# Designing a minibinder against a bacterial cytidine deaminase

The target is cytidine deaminase from a Nitrospirota bacterium, an enzyme of the family that converts cytidine to uridine. The sequence shown may be one domain of it.

Target sequence: MSELLVLIKAAQEALGFSQPRYSNFSVGVAVQTESGRVYKGSNFENPSLMMSLCAEKVAILKALSEVKEDIKKILILSQEDEYCYPCGSCRQFIYEFCPQAEIYLYSSKGIKKYTIEELLPHAFKR

The binder is a 76-residue minibinder, and this is the starting design.

Starting design: PDYERMTKQQMLDRAISITSAAGLRRMQDELDAAFERMFERYLNGSPEIPRFIKAFFAAFDYAEAKAARLEAEENQ

Predicted complex (target, then binder):
Amino acid sequence: MSELLVLIKAAQEALGFSQPRYSNFSVGVAVQTESGRVYKGSNFENPSLMMSLCAEKVAILKALSEVKEDIKKILILSQEDEYCYPCGSCRQFIYEFCPQAEIYLYSSKGIKKYTIEELLPHAFKR
Amino acid sequence: PDYERMTKQQMLDRAISITSAAGLRRMQDELDAAFERMFERYLNGSPEIPRFIKAFFAAFDYAEAKAARLEAEENQ
Repeated sequence: MSELLVLIKAAQEALGFSQPRYSNFSVGVAVQTESGRVYKGSNFENPSLMMSLCAEKVAILKALSEVKEDIKKILILSQEDEYCYPCGSCRQFIYEFCPQAEIYLYSSKGIKKYTIEELLPHAFKR
Repeated sequence: PDYERMTKQQMLDRAISITSAAGLRRMQDELDAAFERMFERYLNGSPEIPRFIKAFFAAFDYAEAKAARLEAEENQ
């Protein structure tokens, strides 16, 4: 099975575990490391919305907590029929930790591919 | 080559008709190749991609289970 299809399947599984208590908006994410390991995340919501975690952060942090490998692919989908773009804080997070990753958005309308530079052309640089 | 135009049921019917593990593994490889060609063609988005993927998962998973069973039988 193609690497991208593996990620789509994993992100769909992650979506099924999401319980978006406050927003009713489920997001599933799968990331793949250079060695081909796959990590999944879904959004976590907190009564204080400032403490909520995006599915992207969950998946990326799980990978980076277990391996010292670069993340080469990030796939994002949601319960909606539209492409689910990462929010601004997640774009900055990807820029900081996964700057070389290919970012894929999957929906009933197809697949779109981006680099983080395309999504955050004026990122904070240190 | 016509996997891109097949319905889910047409893909399943093809996998049902294949009686060897090797034939089912070849079908899985052909399905993967068809996906890669569709992705290259429709890189900027097309509803043909998610339509194909739904059919793909059904047929690929069926072929996997059937091939694994036939392979286990061959090793007895």

Structures and outcomes here are all computed, and no experiment has yet checked any of them.

In the modelled complex, the binder lays helix 2, helix 3 and the loop between them against two parts of the target. One is the target's N-terminal segment, from M1 into the helix carrying L4, L5, I8 and K9. The other is a pair of strands with their connecting loop, running from Y104 to K113. Binder residues F35, F39, F56, F57 and F60 supply aromatic surface to the first region, and F39 also reaches Y104 and I111. P50, I49 and I53 cover the strands, with I53 touching L5 too. Around this greasy core, the side chains of D32 and E36 hydrogen-bond near the target's first residues, D61 forms a salt bridge with K9, and S46 pairs backbone to backbone with K109.

Each mutant below is built on the best design so far, the incumbent, and compared with it.

## 1. E48D/P50V

Problem: E48 sits at the start of binder helix 3, and P50 lies two residues further on. What happens if the acid is shortened by one carbon and the proline becomes a valine?

Solution: E48D/P50V is predicted to bind about as well as the incumbent, which stays in place. Residue 48 has no steady target contact before or after. V50 covers the same target residues as P50 did: Y106, S108 and G110. A likely reason for the tie is that valine is also compact and nonpolar, so the patch stays covered.

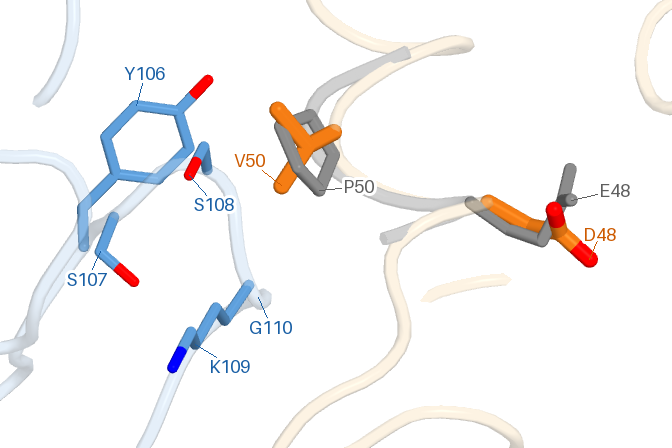
Close-up of P50V and E48D near target residues Y106, S107, S108, K109 and G110, with the old side chains gray, the new ones orange and the target blue. Dashes in these pictures mark polar contacts in a single prediction; the discussion ignores those that don't recur across predictions.

## 2. L43I/F60Y

Problem: L43 is in the loop between helices 2 and 3, and F60 is on helix 3. L43I only moves a methyl branch, while F60Y adds a hydroxyl to a ring. Does either change matter?

Solution: L43I/F60Y comes out ahead in the prediction and becomes the incumbent. Residue 43 makes only light contact with target I111 and K112 in both versions. At position 60, the ring still packs against target M1, and the tyrosine side chain adds a hydrogen bond to M1's backbone. That extra polar contact may explain the gain, though the two mutations were not separated.

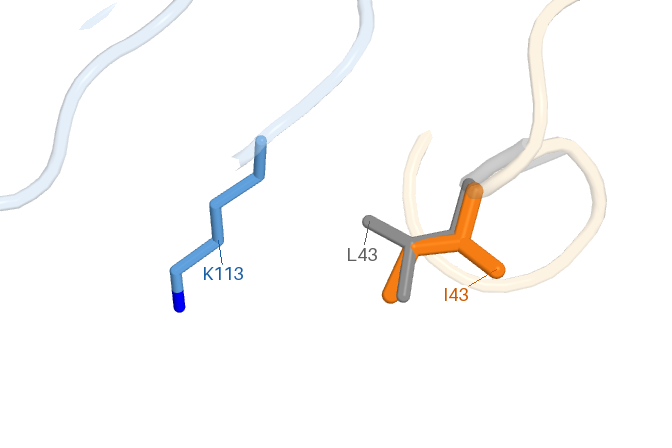
Close-up of L43I with target residue K113.

## 3. F35K/P47A/F56Y

Problem: F35 is on helix 2, P47 in the loop and F56 on helix 3. What follows when one ring becomes a charged chain, the proline becomes alanine and the other ring gains a hydroxyl?

Solution: Predicted affinity is much lower for F35K/P47A/F56Y, and the incumbent holds. F35 had packed against target S2, L4, L5 and I111, F56 against M1 and L5, and P47 had only brushed S108 and K109. The model no longer settles on one placement for the mutant, so its new contacts cannot be read. A lysine charge facing nonpolar L4 and L5 is a plausible cause, but the three mutations came together.

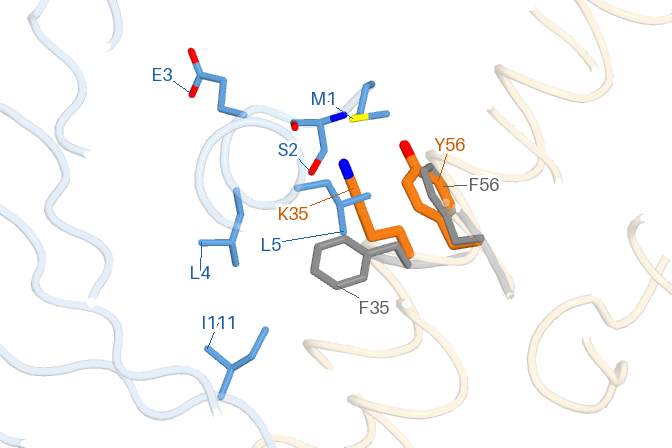
Close-up of F35K and F56Y, laid onto the earlier design's pose, near target residues M1, S2, E3, L4, L5 and I111.

## 4. F39Q/G45K/F57L

Problem: F39 is on helix 2, G45 in the loop and F57 on helix 3. Can the interface take a polar amide, a long charged chain and a smaller greasy side chain at these places?

Solution: This mutant is predicted to bind far more weakly, so nothing is carried forward. F39 had covered target L4, Y104 and I111, while F57 had covered M1, L5, I8 and K9. G45 made only glancing contacts. Again the prediction gives no trustworthy placement. Glutamine is a poor match for the nonpolar surface under F39, and leucine lacks the ring of F57; either could contribute.

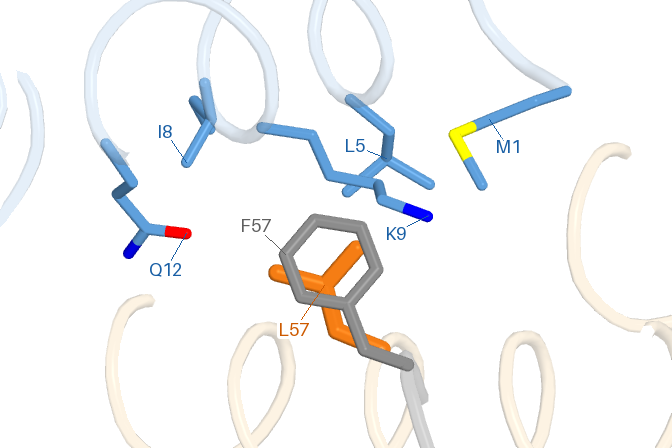
Close-up of F57L near target residues M1, L5, I8, K9 and Q12.

## 5. F39M/P47N/P50V

Problem: F39 now becomes methionine, flexible but still nonpolar. P47 in the loop becomes asparagine, and P50V returns on helix 3. How does this combination fare?

Solution: F39M/P47N/P50V ranks better in the prediction and is the new incumbent. M39 keeps its contact with target L4 and I111 but gives up Y104, which I43 now covers. V50 holds the same patch as P50. N47 packs on K109 and pairs with it backbone to backbone, replacing the pairing S46 had made. N44 gains a backbone pairing with I111 and a side-chain hydrogen bond to the backbone of K113. The fuller loop contacts probably help, but no single mutation can claim the gain.

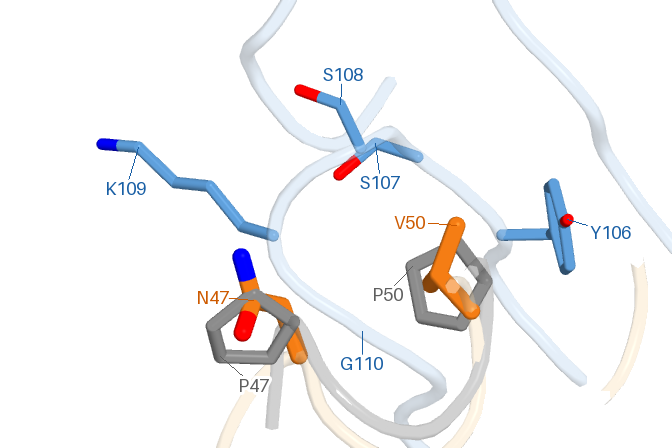
Close-up of P50V and P47N near target residues Y106, S107, S108, K109 and G110.

## 6. Y42F/S46G/F57M

Problem: Y42, at the end of helix 2, loses its hydroxyl, S46 in the loop loses its side chain, and F57 on helix 3 becomes methionine. Is a flexible nonpolar chain enough at position 57?

Solution: Predicted affinity decreases, and the incumbent stays. M57 still packs on target M1, L5 and I8 but no longer on K9, and neighboring I53 loses I8. Residues 42 and 46 had only light contacts to begin with. The reduced coverage around residue 57 is the clearest difference, perhaps because methionine lacks the broad face of a ring.

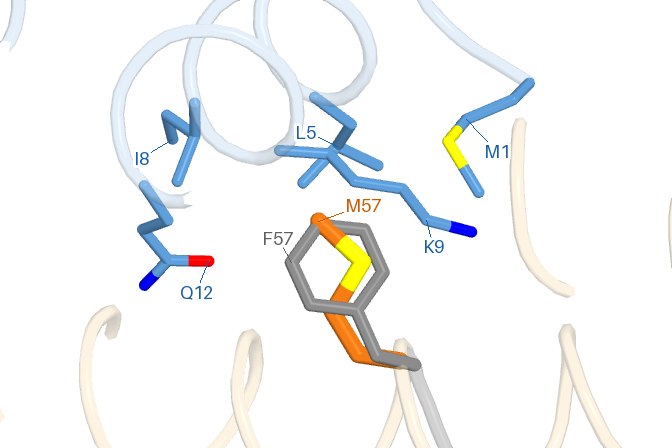
Close-up of F57M near target residues M1, L5, I8, K9 and Q12.

## 7. D32V/I43M/N44E

Problem: D32 on helix 2 swaps its charge for a greasy side chain. In the loop, I43 becomes methionine and N44 becomes glutamate. What does the target's edge make of that?

Solution: D32V/I43M/N44E is predicted to bind more weakly and is dropped. The D32 side chain had hydrogen-bonded to the backbone of target M1 and S2; V32 only packs on M1. M43 loses the steady contacts I43 made with Y104, I111 and K113. E44 packs on K112, but both hydrogen bonds of N44 are gone. Y42 picks up a side-chain hydrogen bond to the backbone of I111, evidently too little to compensate. Lost polar contacts fit the result, with the shares unknown.

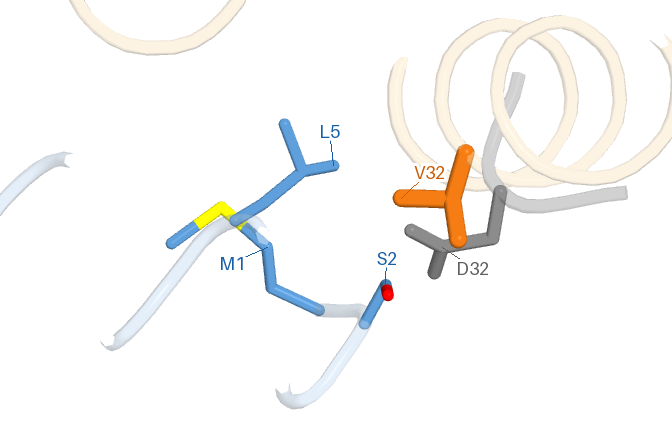
Close-up of D32V near target residues M1, S2 and L5.

## 8. G45F/N47S/F56E

Problem: In the loop, G45 gains a large ring and N47 shrinks to serine. On helix 3, F56 becomes a negatively charged glutamate. Can the interface absorb all three?

Solution: It ranks far worse in the prediction, and the incumbent remains. E56 keeps target L5 but loses M1. S47 still packs on K109 without the backbone pairing, and F45 finds no steady partner. I43 also loses Y104, and I53 loses Y106. Setting a charge against a greasy patch is a likely contributor, though the loop mutations may share the blame.

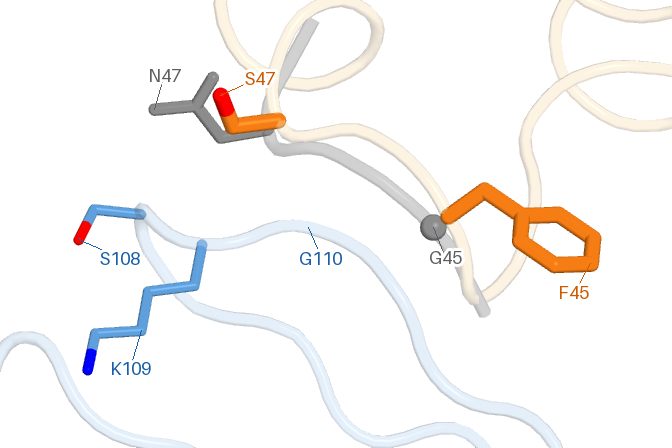
Close-up of N47S and G45F near target residues S108, K109 and G110.

## 9. D32Y/N44Y

Problem: D32 on helix 2 and N44 in the loop both become tyrosine, which is far bulkier yet can still hydrogen-bond. Is that a fair exchange?

Solution: D32Y/N44Y is predicted to bind much more weakly, so the incumbent is unchanged. D32 had bonded to the backbone of target M1 and S2, and N44 to that of I111 and K113. The mutant has no reliable modelled placement, so its contacts stay unknown. Two large rings replacing small polar groups may simply not fit.

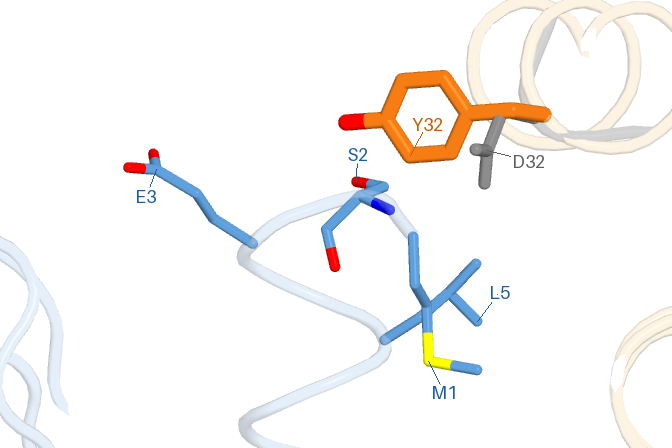
Close-up of D32Y, laid onto the earlier design's pose, near target residues M1, S2, E3 and L5.

## 10. M39L

Problem: M39 on helix 2 becomes leucine, alone this time. Does a branched, less flexible side chain suit the spot?

Solution: M39L is predicted to bind more tightly and becomes the incumbent. Since it is a single mutation, the gain belongs to it. Yet L39 touches the same target residues as M39, L4 and I111. Elsewhere, the N47 side chain now hydrogen-bonds to the backbone of S108 in place of the backbone pairing with K109, and I53 loses I8. These contacts don't clearly explain the improvement; leucine's lower flexibility is one possibility.

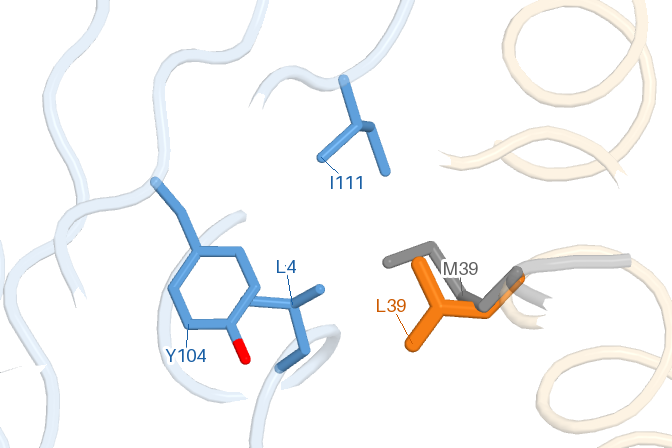
Close-up of M39L near target residues L4, Y104 and I111.

## 11. Y42W/F57Q

Problem: Y42 on helix 2 grows into tryptophan, and F57 on helix 3 becomes a polar glutamine. Can a hydrogen bond stand in for a ring?

Solution: Predicted affinity falls sharply, and the incumbent stays. Q57 does find a hydrogen bond with target Q12, but it gives up the packing on M1, L5, I8 and K9. W42 has no steady contact, and N47 loses its bond to S108. One polar contact probably cannot repay that much buried greasy surface.

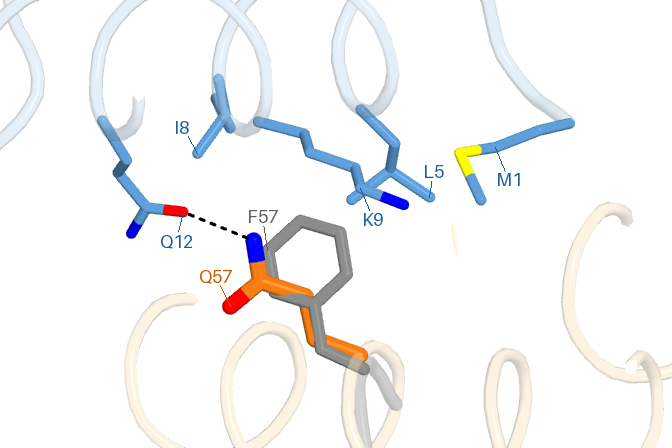
Close-up of F57Q near target residues M1, L5, I8, K9 and Q12.

## 12. R5N

Problem: R5 lies in a loop near the binder's start. Does removing its positive charge affect binding?

Solution: R5N makes essentially no difference to predicted affinity, and the incumbent is kept. Neither side chain has a steady target contact, which fits the tie.

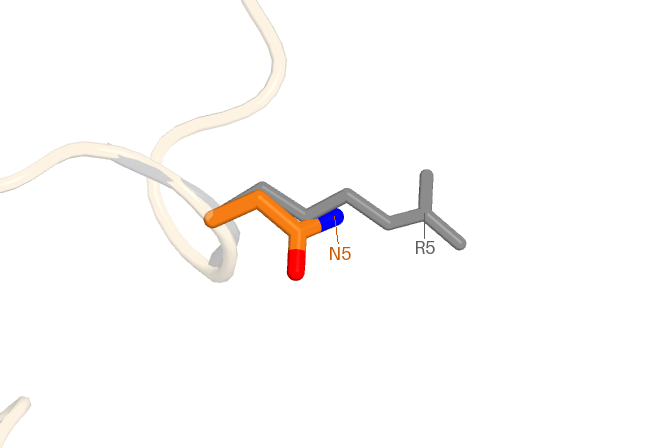
Close-up of R5N, with no target residue close enough to be drawn.

## 13. F35L/F57N

Problem: F35 on helix 2 becomes leucine, still greasy but smaller, and F57 on helix 3 becomes a short polar asparagine. How much can these positions give up?

Solution: F35L/F57N falls far behind in the prediction and is not carried forward. L35 keeps target S2 and L5 but loses L4. N57 exchanges its packing on M1, L5, I8 and K9 for a hydrogen bond to K9. D32 also loses part of its hold on M1 and S2, and I43 loses Y104. Reduced nonpolar cover is the likely theme, with the split between the two mutations unresolved.

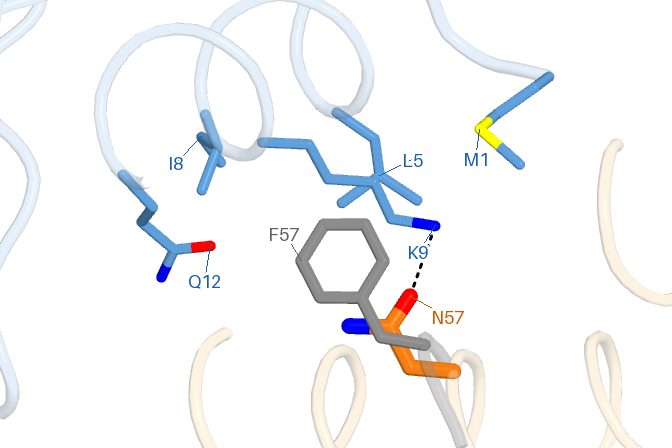
Close-up of F57N near target residues M1, L5, I8, K9 and Q12.

## 14. R5N/S20T/K54N

Problem: R5 and S20 are in loops, and K54 is on helix 3. Do a lost charge, an added methyl and a shortened side chain add up to anything?

Solution: R5N/S20T/K54N comes out level with the incumbent in the prediction, so the incumbent stays. None of the original residues holds a steady target contact, and only N54 comes lightly against Y106. So little contact changes that a tie is unsurprising.

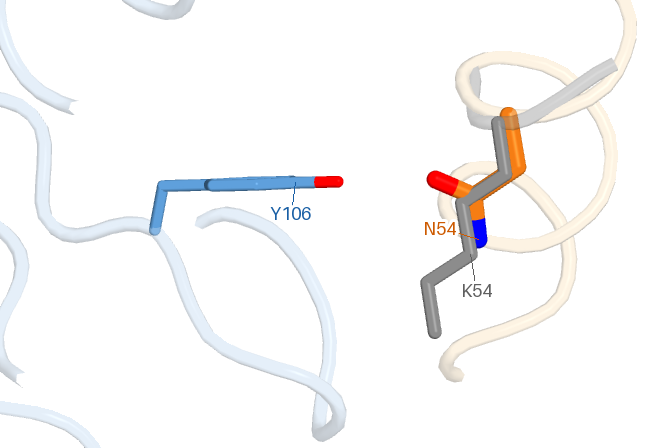
Close-up of K54N near target residue Y106.

## 15. L39M/N47I/I53W

Problem: L39 on helix 2 goes back to methionine, N47 in the loop becomes greasy isoleucine, and I53 on helix 3 becomes a much larger tryptophan. Does the interface have room?

Solution: This mutant is predicted to bind far more weakly, leaving the incumbent in place. L39 had packed on target L4 and I111, I53 on L5 and Y106, and N47 had bonded to the backbone of S108 while packing on K109. No dependable placement emerges for the mutant. Methionine served at position 39 in an earlier incumbent, so the bulk of W53 or the lost polar group at 47 seems a likelier cause.

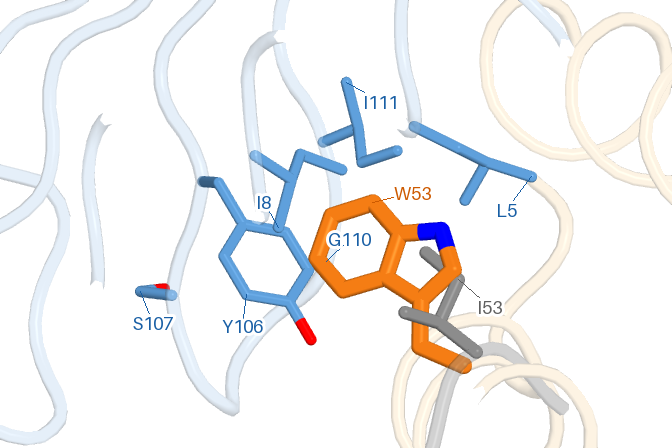
Close-up of I53W, laid onto the earlier design's pose, near target residues L5, I8, Y106, S107, G110 and I111.

## 16. S20T

Problem: S20, in a loop, becomes threonine on its own. Does the extra methyl register?

Solution: S20T leaves predicted affinity about where it was, and the incumbent stands. Residue 20 has no steady target contact in either form, in line with the result.

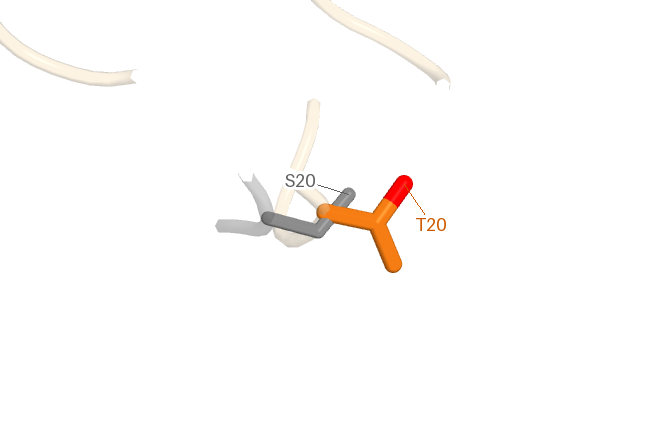
Close-up of S20T, with no target residue close enough to be drawn.

## The final design

The best design overall is the M39L mutant, which carries F39L, L43I, P47N, P50V and F60Y relative to the start. Its predicted affinity is far higher than the starting design's, and its modelled interface is confident.

Final design: PDYERMTKQQMLDRAISITSAAGLRRMQDELDAAFERMLERYINGSNEIVRFIKAFFAAYDYAEAKAARLEAEENQ

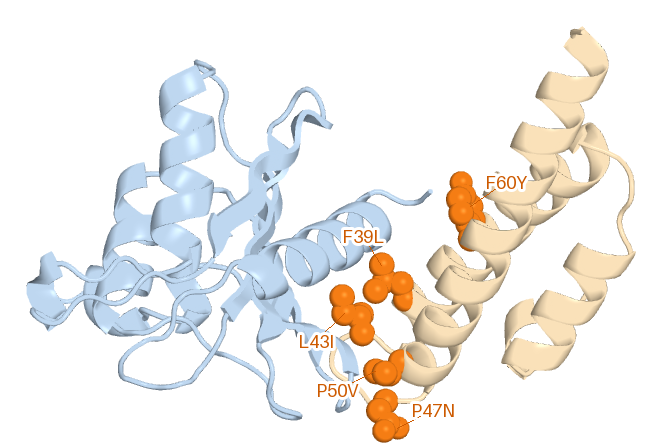
The whole final complex, with the target pale blue, the binder pale orange and the side chains that differ from the start shown as orange spheres.

## What this target wants from a binder

Against the target's M1, L4, L5 and I8, the predictions favor broad nonpolar side chains. Phenylalanine at 57 is the most consistent case: leucine, methionine, glutamine and asparagine all ranked worse there, though always with other mutations alongside. Phenylalanine also looks best at 35 and 56, with the same caveat. Position 39 wants a nonpolar chain, and leucine beats methionine in a direct comparison.

Along the strands, compact greasy residues suit Y104, Y106 and I111: isoleucine at 43 and 53, and valine at 50, where proline makes the same contacts. I49 also packs on I111 but was never varied.

Polar groups belong at the rim. D32 and Y60 bond to the backbone at the target's first residues, while N44 and N47 do so along the strands and their loop. E36 and D61, untested by mutation, pair with S2 and K9.

The predictions advise against putting charged or polar side chains on the greasy patch, replacing D32 or N44, or crowding I53 with a larger ring, although none of these was tested alone. Positions 5 and 20, away from the target, appear free to change.